Target, a DUF2513 domain-containing protein: MTIAGYIKQRFSYIGEMSDVGASDFALDFGFNADKEASTEDKKLIGTLIDGFIEKNILHPTSVDESGFSASWSVDSIKTHIKLLLKKYGIDLNEETAAIVGLSVIKDVSDIW

Starting antibody Fv, numbered sequentially along each chain: VH: QVQLQESGPGLVKPSQTLSLTCSFSGFSSSSDGQGWGWIRQPSGKGLEWLAYIFNADVTLYNPSLKSRLTISKDTSKNQVSLKITSVTAADTAVYFCARGPPYIYNYWGQGTLVTVSS VL: DIQMTQSTSSLSASVGDRVTITCRASQRISRSLAWYQQKPGKAVKLLIYYASRLQSGVPSRFSGSGSGTDYTLTISSLQQEDFATYFCQQYFDSPRTFGQGTKLEIK

Predicted complex (target, then binder):
Amino acid sequence: MTIAGYIKQRFSYIGEMSDVGASDFALDFGFNADKEASTEDKKLIGTLIDGFIEKNILHPTSVDESGFSASWSVDSIKTHIKLLLKKYGIDLNEETAAIVGLSVIKDVSDIW
Amino acid sequence: QVQLQESGPGLVKPSQTLSLTCSFSGFSSSSDGQGWGWIRQPSGKGLEWLAYIFNADVTLYNPSLKSRLTISKDTSKNQVSLKITSVTAADTAVYFCARGPPYIYNYWGQGTLVTVSS
Amino acid sequence: DIQMTQSTSSLSASVGDRVTITCRASQRISRSLAWYQQKPGKAVKLLIYYASRLQSGVPSRFSGSGSGTDYTLTISSLQQEDFATYFCQQYFDSPRTFGQGTKLEIK
Repeated sequence: MTIAGYIKQRFSYIGEMSDVGASDFALDFGFNADKEASTEDKKLIGTLIDGFIEKNILHPTSVDESGFSASWSVDSIKTHIKLLLKKYGIDLNEETAAIVGLSVIKDVSDIW
Repeated sequence: QVQLQESGPGLVKPSQTLSLTCSFSGFSSSSDGQGWGWIRQPSGKGLEWLAYIFNADVTLYNPSLKSRLTISKDTSKNQVSLKITSVTAADTAVYFCARGPPYIYNYWGQGTLVTVSS
Repeated sequence: DIQMTQSTSSLSASVGDRVTITCRASQRISRSLAWYQQKPGKAVKLLIYYASRLQSGVPSRFSGSGSGTDYTLTISSLQQEDFATYFCQQYFDSPRTFGQGTKLEIK
């Protein structure tokens, strides 16, 4: 399994990541997307992804040390999450989208 | 604003344990996807990677030196430490600490010379 | 271990020259290669990673290329501040290994 494939697998519990998104994630964090993932690669990447998801998607926080306390409004937090999801081509599953307040309503007929 | 400073004993006797400390400032300790490494350069030789620590608990070591190396991070002191046991003259080198994403290093200290001699 | 070879230890050039520094790996490394710059009395600086991707804040006169075992760093128009030692590093496999460096001297 390539590093990009492993990244997709590690993100899979929150949604589906695109092939391009997985490659971009790998390059942004200093990995070779096309290399076969070693045991060492999996340890590092797994820990990095767990932290990334926790801090940037599930429980984002924003504290500006410059003294400007921009408490992120709910809308600003959601916008930040949407930008990250777009950057890495992540389509959240329904459960995760509900947890972070980004529920997709365009398919309301399927819910009814 | 980003600062890395190595600190070491300068001179160590053979068979002793070499302890190195890297003090850092201007970094978020866990939120930027970066960890800490140690690299050394023996006199007249190339650079040799020693160890990397990520998230205070994922540690990687150069296999040729693994039995003698311990890397650790003290988050409360903003310090990363390296210990090398049972030193010999072959451990004489300039030692660098560095920070970066896994496998590459964006920031390096200036290095500290350690000499192993009787 | 993957051996990294910079066959030229010292290179002289003039301001404005195009300079190429080479690095060869003992096996294929699939572009898992970084270039660093070291100036006396200064911290080492990452220039290039993934063989050709420019690190943020690095001048565009620096570029990298290569594949397989053979890689190059190019400075398109040498500036006086580019006097330094340049070394490559592979991160394809453990342990990470470095070239011995190429010292760029300005005539």

Every structure and binding outcome here is computed, not measured.

## Round 1

Q: Do heavy Pro102Phe and Tyr103Pro raise, lower or preserve predicted binding?

A: They lower it sharply. Both original residues touch target Phe31 and Leu44, and heavy Tyr103 hydrogen-bonds to target Asp41. The variant cannot be placed reliably. The starting design remains the incumbent, which only an improvement replaces.

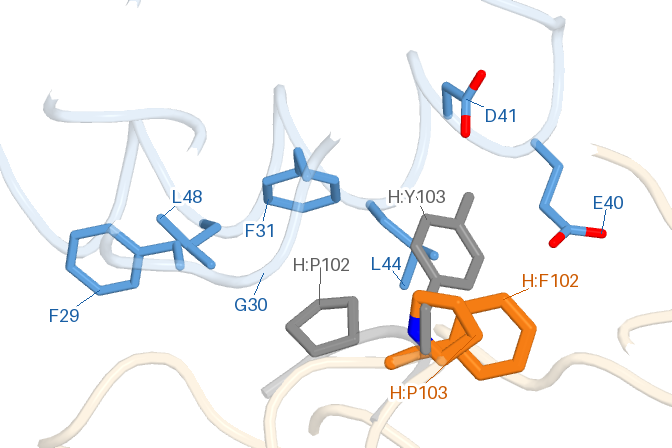
Heavy Pro102Phe and Tyr103Pro overlaid on the incumbent's pose near target Phe31, Asp41 and Leu44, with old side chains gray, new ones orange and target residues blue. Throughout, dashed lines are the polar contacts of just the one model drawn; the discussion ignores those that don't recur across predictions.

## Round 2

Q: Do heavy Ser31Thr and Tyr103Pro with light Phe92Tyr make a poorer binder than the incumbent?

A: Yes, a far poorer one is predicted, with no dependable pose. Proline cannot supply the hydrogen bond to target Asp41, a plausible cause, though the other edits may contribute.

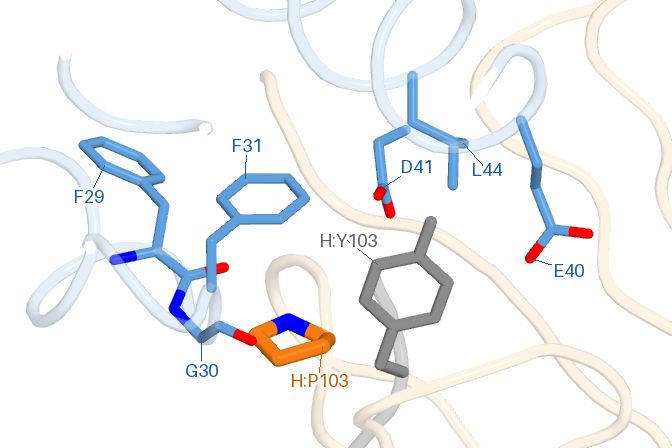
Heavy Tyr103Pro overlaid on the incumbent's pose near target Phe31 and Asp41.

## Round 3

Q: How do heavy Val58Ile and Leu60Val rate as changes to binding?

A: Beneficial, the model predicts, and both carry forward. Heavy Ile58 keeps target Thr47 and also reaches Lys43 and Leu44, while the smaller heavy Val60 still meets target Glu40 and Leu44. Together they may fit this helix more snugly.

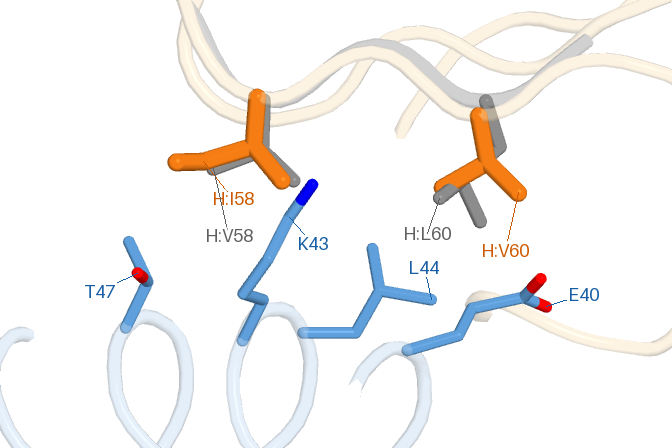
Heavy Val58Ile and Leu60Val beside target Glu40, Lys43, Leu44 and Thr47.

## Round 4

Q: Are heavy Ser29Thr with light Tyr50Arg and Tyr91Phe likely to harm binding?

A: Yes, severe harm is predicted, and the pose is uncertain. Light Tyr50 lies against target Leu27, a nonpolar neighbour that may suit charged arginine poorly, but that edit is not tested alone.

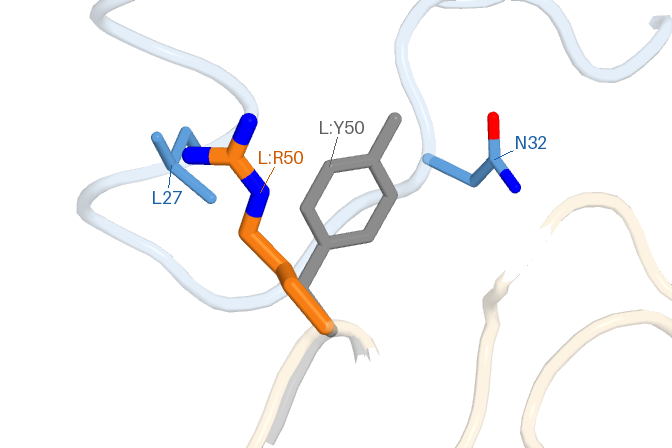
Light Tyr50Arg overlaid on the incumbent's pose near target Leu27 and Asn32.

## Round 5

Q: With heavy Asn55Gln, Ile58Val and Pro101Ile, is predicted binding better, worse or the same?

A: Better, and all three enter the incumbent. Heavy Ile101 keeps proline's contact with target Phe29, heavy Gln55 only grazes the helix, and heavy Val58 gives up target Leu44. Elsewhere, heavy Phe54 gains that leucine, the heavy Thr59 backbone hydrogen-bonds to target Lys43, and heavy Pro102 loses target Leu44 and Leu48. These mixed changes single out no cause.

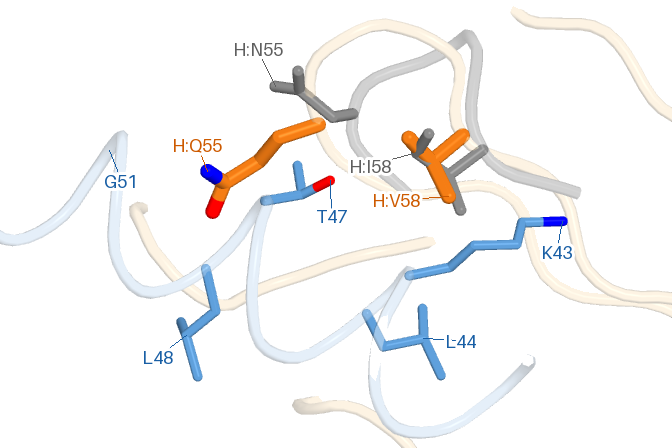
Heavy Ile58Val and Asn55Gln near target Lys43, Thr47 and Leu48.

## Round 6

Q: What would you expect heavy Thr59Trp and light Ser32His to do to binding?

A: The prediction is a large weakening, with no trustworthy placement. Both original residues make hydrogen bonds, to target Lys43 and Asn32 respectively, which bulky rings might disturb.

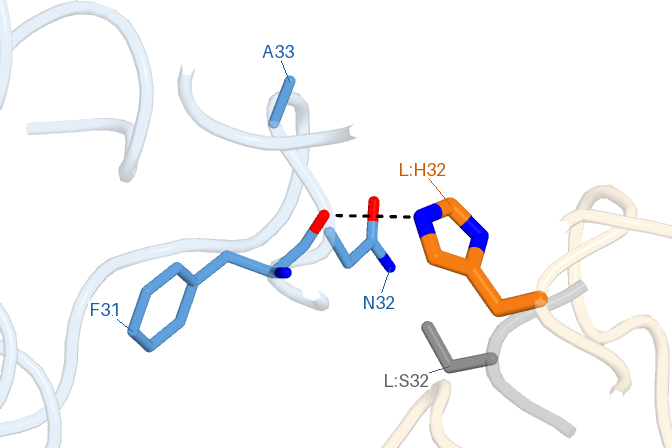
Light Ser32His near target Phe31 and Asn32.

## Round 7

Q: Do heavy Ser30Pro and light Ser32Asn raise, lower or preserve predicted binding?

A: They lower it. Light Asn32 touches target Asn32 but lacks serine's hydrogen bond, suggesting that a short hydroxyl fits better. Heavy Pro30, like the serine before it, only brushes target Lys55, though it could constrain its loop.

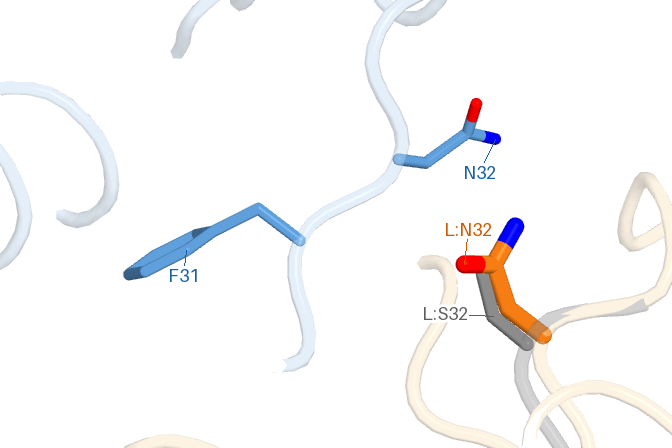
Light Ser32Asn near target Phe31 and Asn32.

## Round 8

Q: Do heavy Val58Leu and Tyr103Phe make a poorer binder than the incumbent?

A: Yes, far poorer in the model. Without its hydroxyl, heavy Phe103 loses the bond to target Asp41, and it also leaves target Phe31. Heavy Leu58 adds target Leu44, but heavy Tyr52 loses that contact and heavy Thr59 its hydrogen bond. New packing elsewhere apparently cannot compensate.

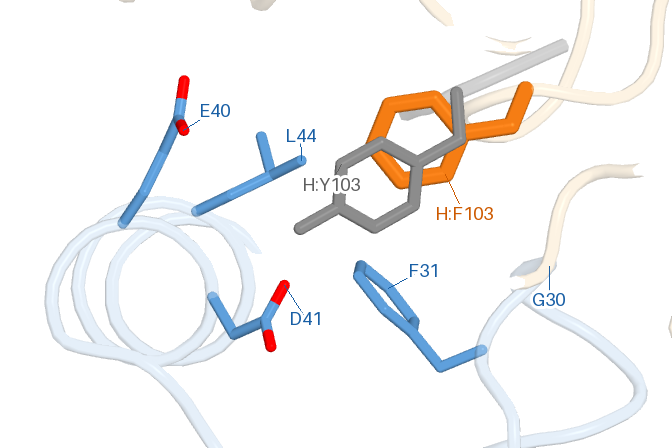
Heavy Tyr103Phe among target Phe31, Asp41 and Leu44.

## Round 9

Q: How do heavy Phe54Leu and Pro102Phe rate as changes to binding?

A: Very harmful, by prediction, and no reliable complex emerges. Heavy Phe54 covers target Leu44, Thr47 and Leu48, while heavy Pro102 meets target Phe31. Leucine may cover less of the helix, and replacing proline may reshape the loop.

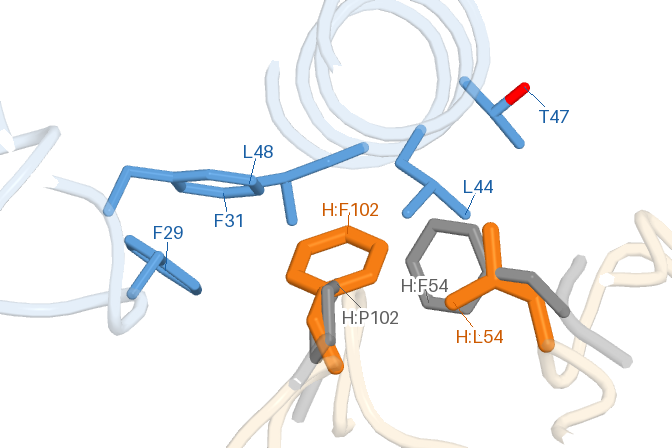
Heavy Pro102Phe and Phe54Leu near target Phe31, Leu44 and Leu48.

## Round 10

Q: Are heavy Thr59Ile, Val60Leu and Tyr103Pro likely to harm binding?

A: Yes, a large loss is predicted, with the pose unresolved. Heavy Tyr103Pro is shared with rounds 1 and 2, adding suspicion that the tyrosine's packing and bond to target Asp41 matter.

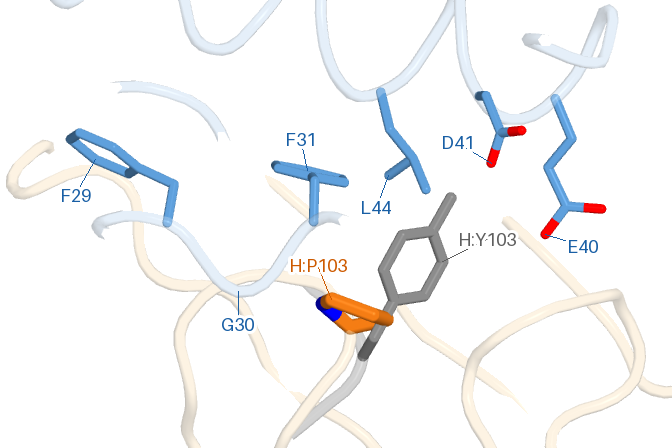
Heavy Tyr103Pro near target Phe31, Asp41 and Leu44.

## Round 11

Q: With heavy Ile101Phe and Pro102Phe, is predicted binding better, worse or the same?

A: Much worse, with no convincing pose. The original residues rest against target Phe29 and Phe31 respectively, where two added rings may be too bulky.

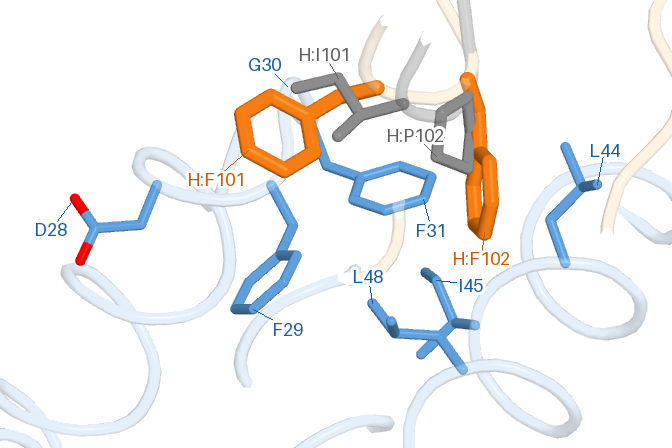
Heavy Ile101Phe and Pro102Phe beside target Phe29 and Phe31.

## Round 12

Q: What would you expect heavy Val58Tyr and light Phe92Tyr to do to binding?

A: Weaken it greatly, according to the model. Light Tyr92 keeps the contacts with target Lys35. Heavy Tyr58 reaches target Leu44 and hydrogen-bonds to the Glu40 backbone but leaves Thr47. Heavy Thr59 loses its bond and heavy Val60 loses target Leu44, so the large ring may displace its neighbours.

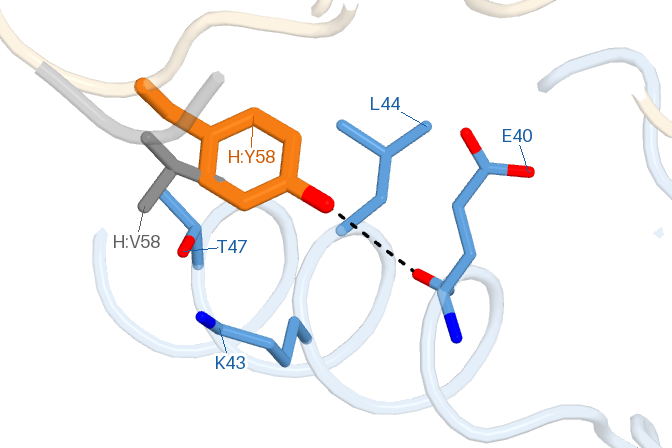
Heavy Val58Tyr beside target Glu40, Lys43 and Leu44.

## Round 13

Q: Do heavy Val58Glu and Ile101Phe raise, lower or preserve predicted binding?

A: They roughly preserve it, so the incumbent stays. Heavy Phe101 keeps target Phe29, while heavy Glu58 retains only target Thr47. The pose shifts, bringing heavy Asp32 to target Asn56, His80 and Leu84, perhaps offsetting losses at target Glu40, Lys43 and Leu44. This tolerance points toward heavy Pro102Phe as the trouble in round 11.

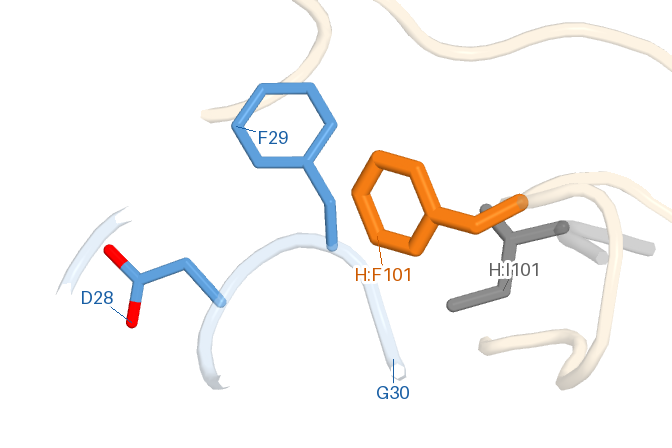
Heavy Ile101Phe beside target Phe29.

## Round 14

Q: Do heavy Val60Tyr with light Phe92His and Ser94Thr make a poorer binder than the incumbent?

A: Yes, a much poorer one is predicted. The edited positions keep their contacts, yet heavy Tyr52, Val58 and Thr59 lose theirs with target Leu44, Thr47 and Lys43 respectively. Crowding by heavy Tyr60 is one possible reason.

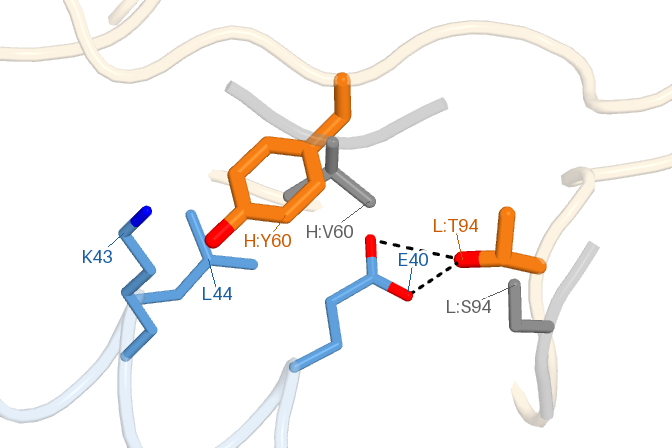
Heavy Val60Tyr and light Ser94Thr near target Glu40 and Leu44.

## Round 15

Q: How do heavy Asp32Val and light Phe92Tyr rate as changes to binding?

A: Beneficial in the prediction, and both are kept. Heavy Asp32 leans only on target Lys55, whereas valine also reaches target Gly51 and Phe52, a patch that plausibly prefers an uncharged partner. Heavy Pro102 regains target Leu44. Light Tyr92 holds target Lys35 as before, so valine seems the likelier contributor, though it is not isolated.

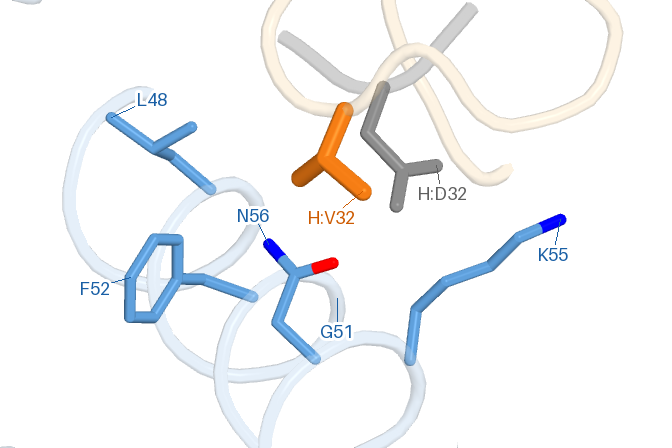
Heavy Asp32Val beside target Gly51, Phe52 and Lys55.

## Round 16

Q: Are heavy Gln55Asn and Thr59Gly likely to harm binding?

A: Yes, the predicted harm is large, and neither is kept. In the incumbent, heavy Gln55 now hydrogen-bonds to the target Thr47 backbone, while the shorter asparagine hardly reaches that residue. Heavy Gly59 loses the backbone bond to target Lys43, perhaps through added flexibility. A new salt bridge from light Asp93 to target Lys35 does not rescue the variant.

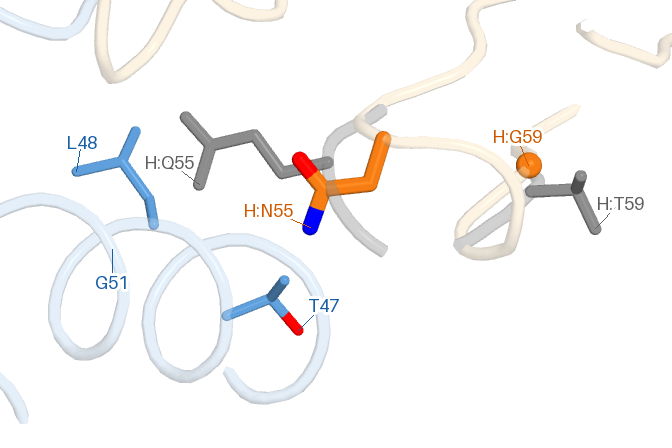
Heavy Gln55Asn and Thr59Gly with target Thr47, Leu48 and Gly51.

## What the predictions favor

The best design comes from round 15: VH: QVQLQESGPGLVKPSQTLSLTCSFSGFSSSSVGQGWGWIRQPSGKGLEWLAYIFQADVTVYNPSLKSRLTISKDTSKNQVSLKITSVTAADTAVYFCARGIPYIYNYWGQGTLVTVSS VL: DIQMTQSTSSLSASVGDRVTITCRASQRISRSLAWYQQKPGKAVKLLIYYASRLQSGVPSRFSGSGSGTDYTLTISSLQQEDFATYFCQQYYDSPRTFGQGTKLEIK

It carries heavy Asp32Val, Asn55Gln, Leu60Val and Pro101Ile with light Phe92Tyr. It is predicted to bind far better than the start, with moderate confidence in the interface.

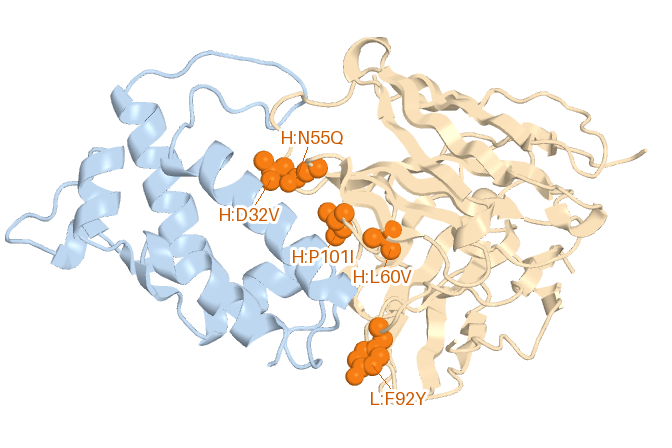
The final complex, target pale blue and binder pale orange, with side chains that differ from the start as orange spheres.

The predictions favor nonpolar cover along the target helix from Glu40 to Lys55: aromatic rings at heavy 52 and 54, and compact valines at heavy 32, 58 and 60. Heavy Ile101 and Pro102 cover target Phe29 and Phe31, and light Tyr50 covers target Leu27.

The favored polar links join heavy Tyr103 to target Asp41, heavy Gln55 to the target Thr47 backbone, and the heavy Thr59 backbone to target Lys43. Light Ser32 bonds to target Asn32, the light Tyr92 backbone to target Lys35, and light Ser94 and Arg96 to target Glu40.

Although every edit is tested in company, the predictions argue against replacing heavy Tyr103 or light Ser32, against phenylalanine at heavy 102, and against large rings at heavy 58 to 60.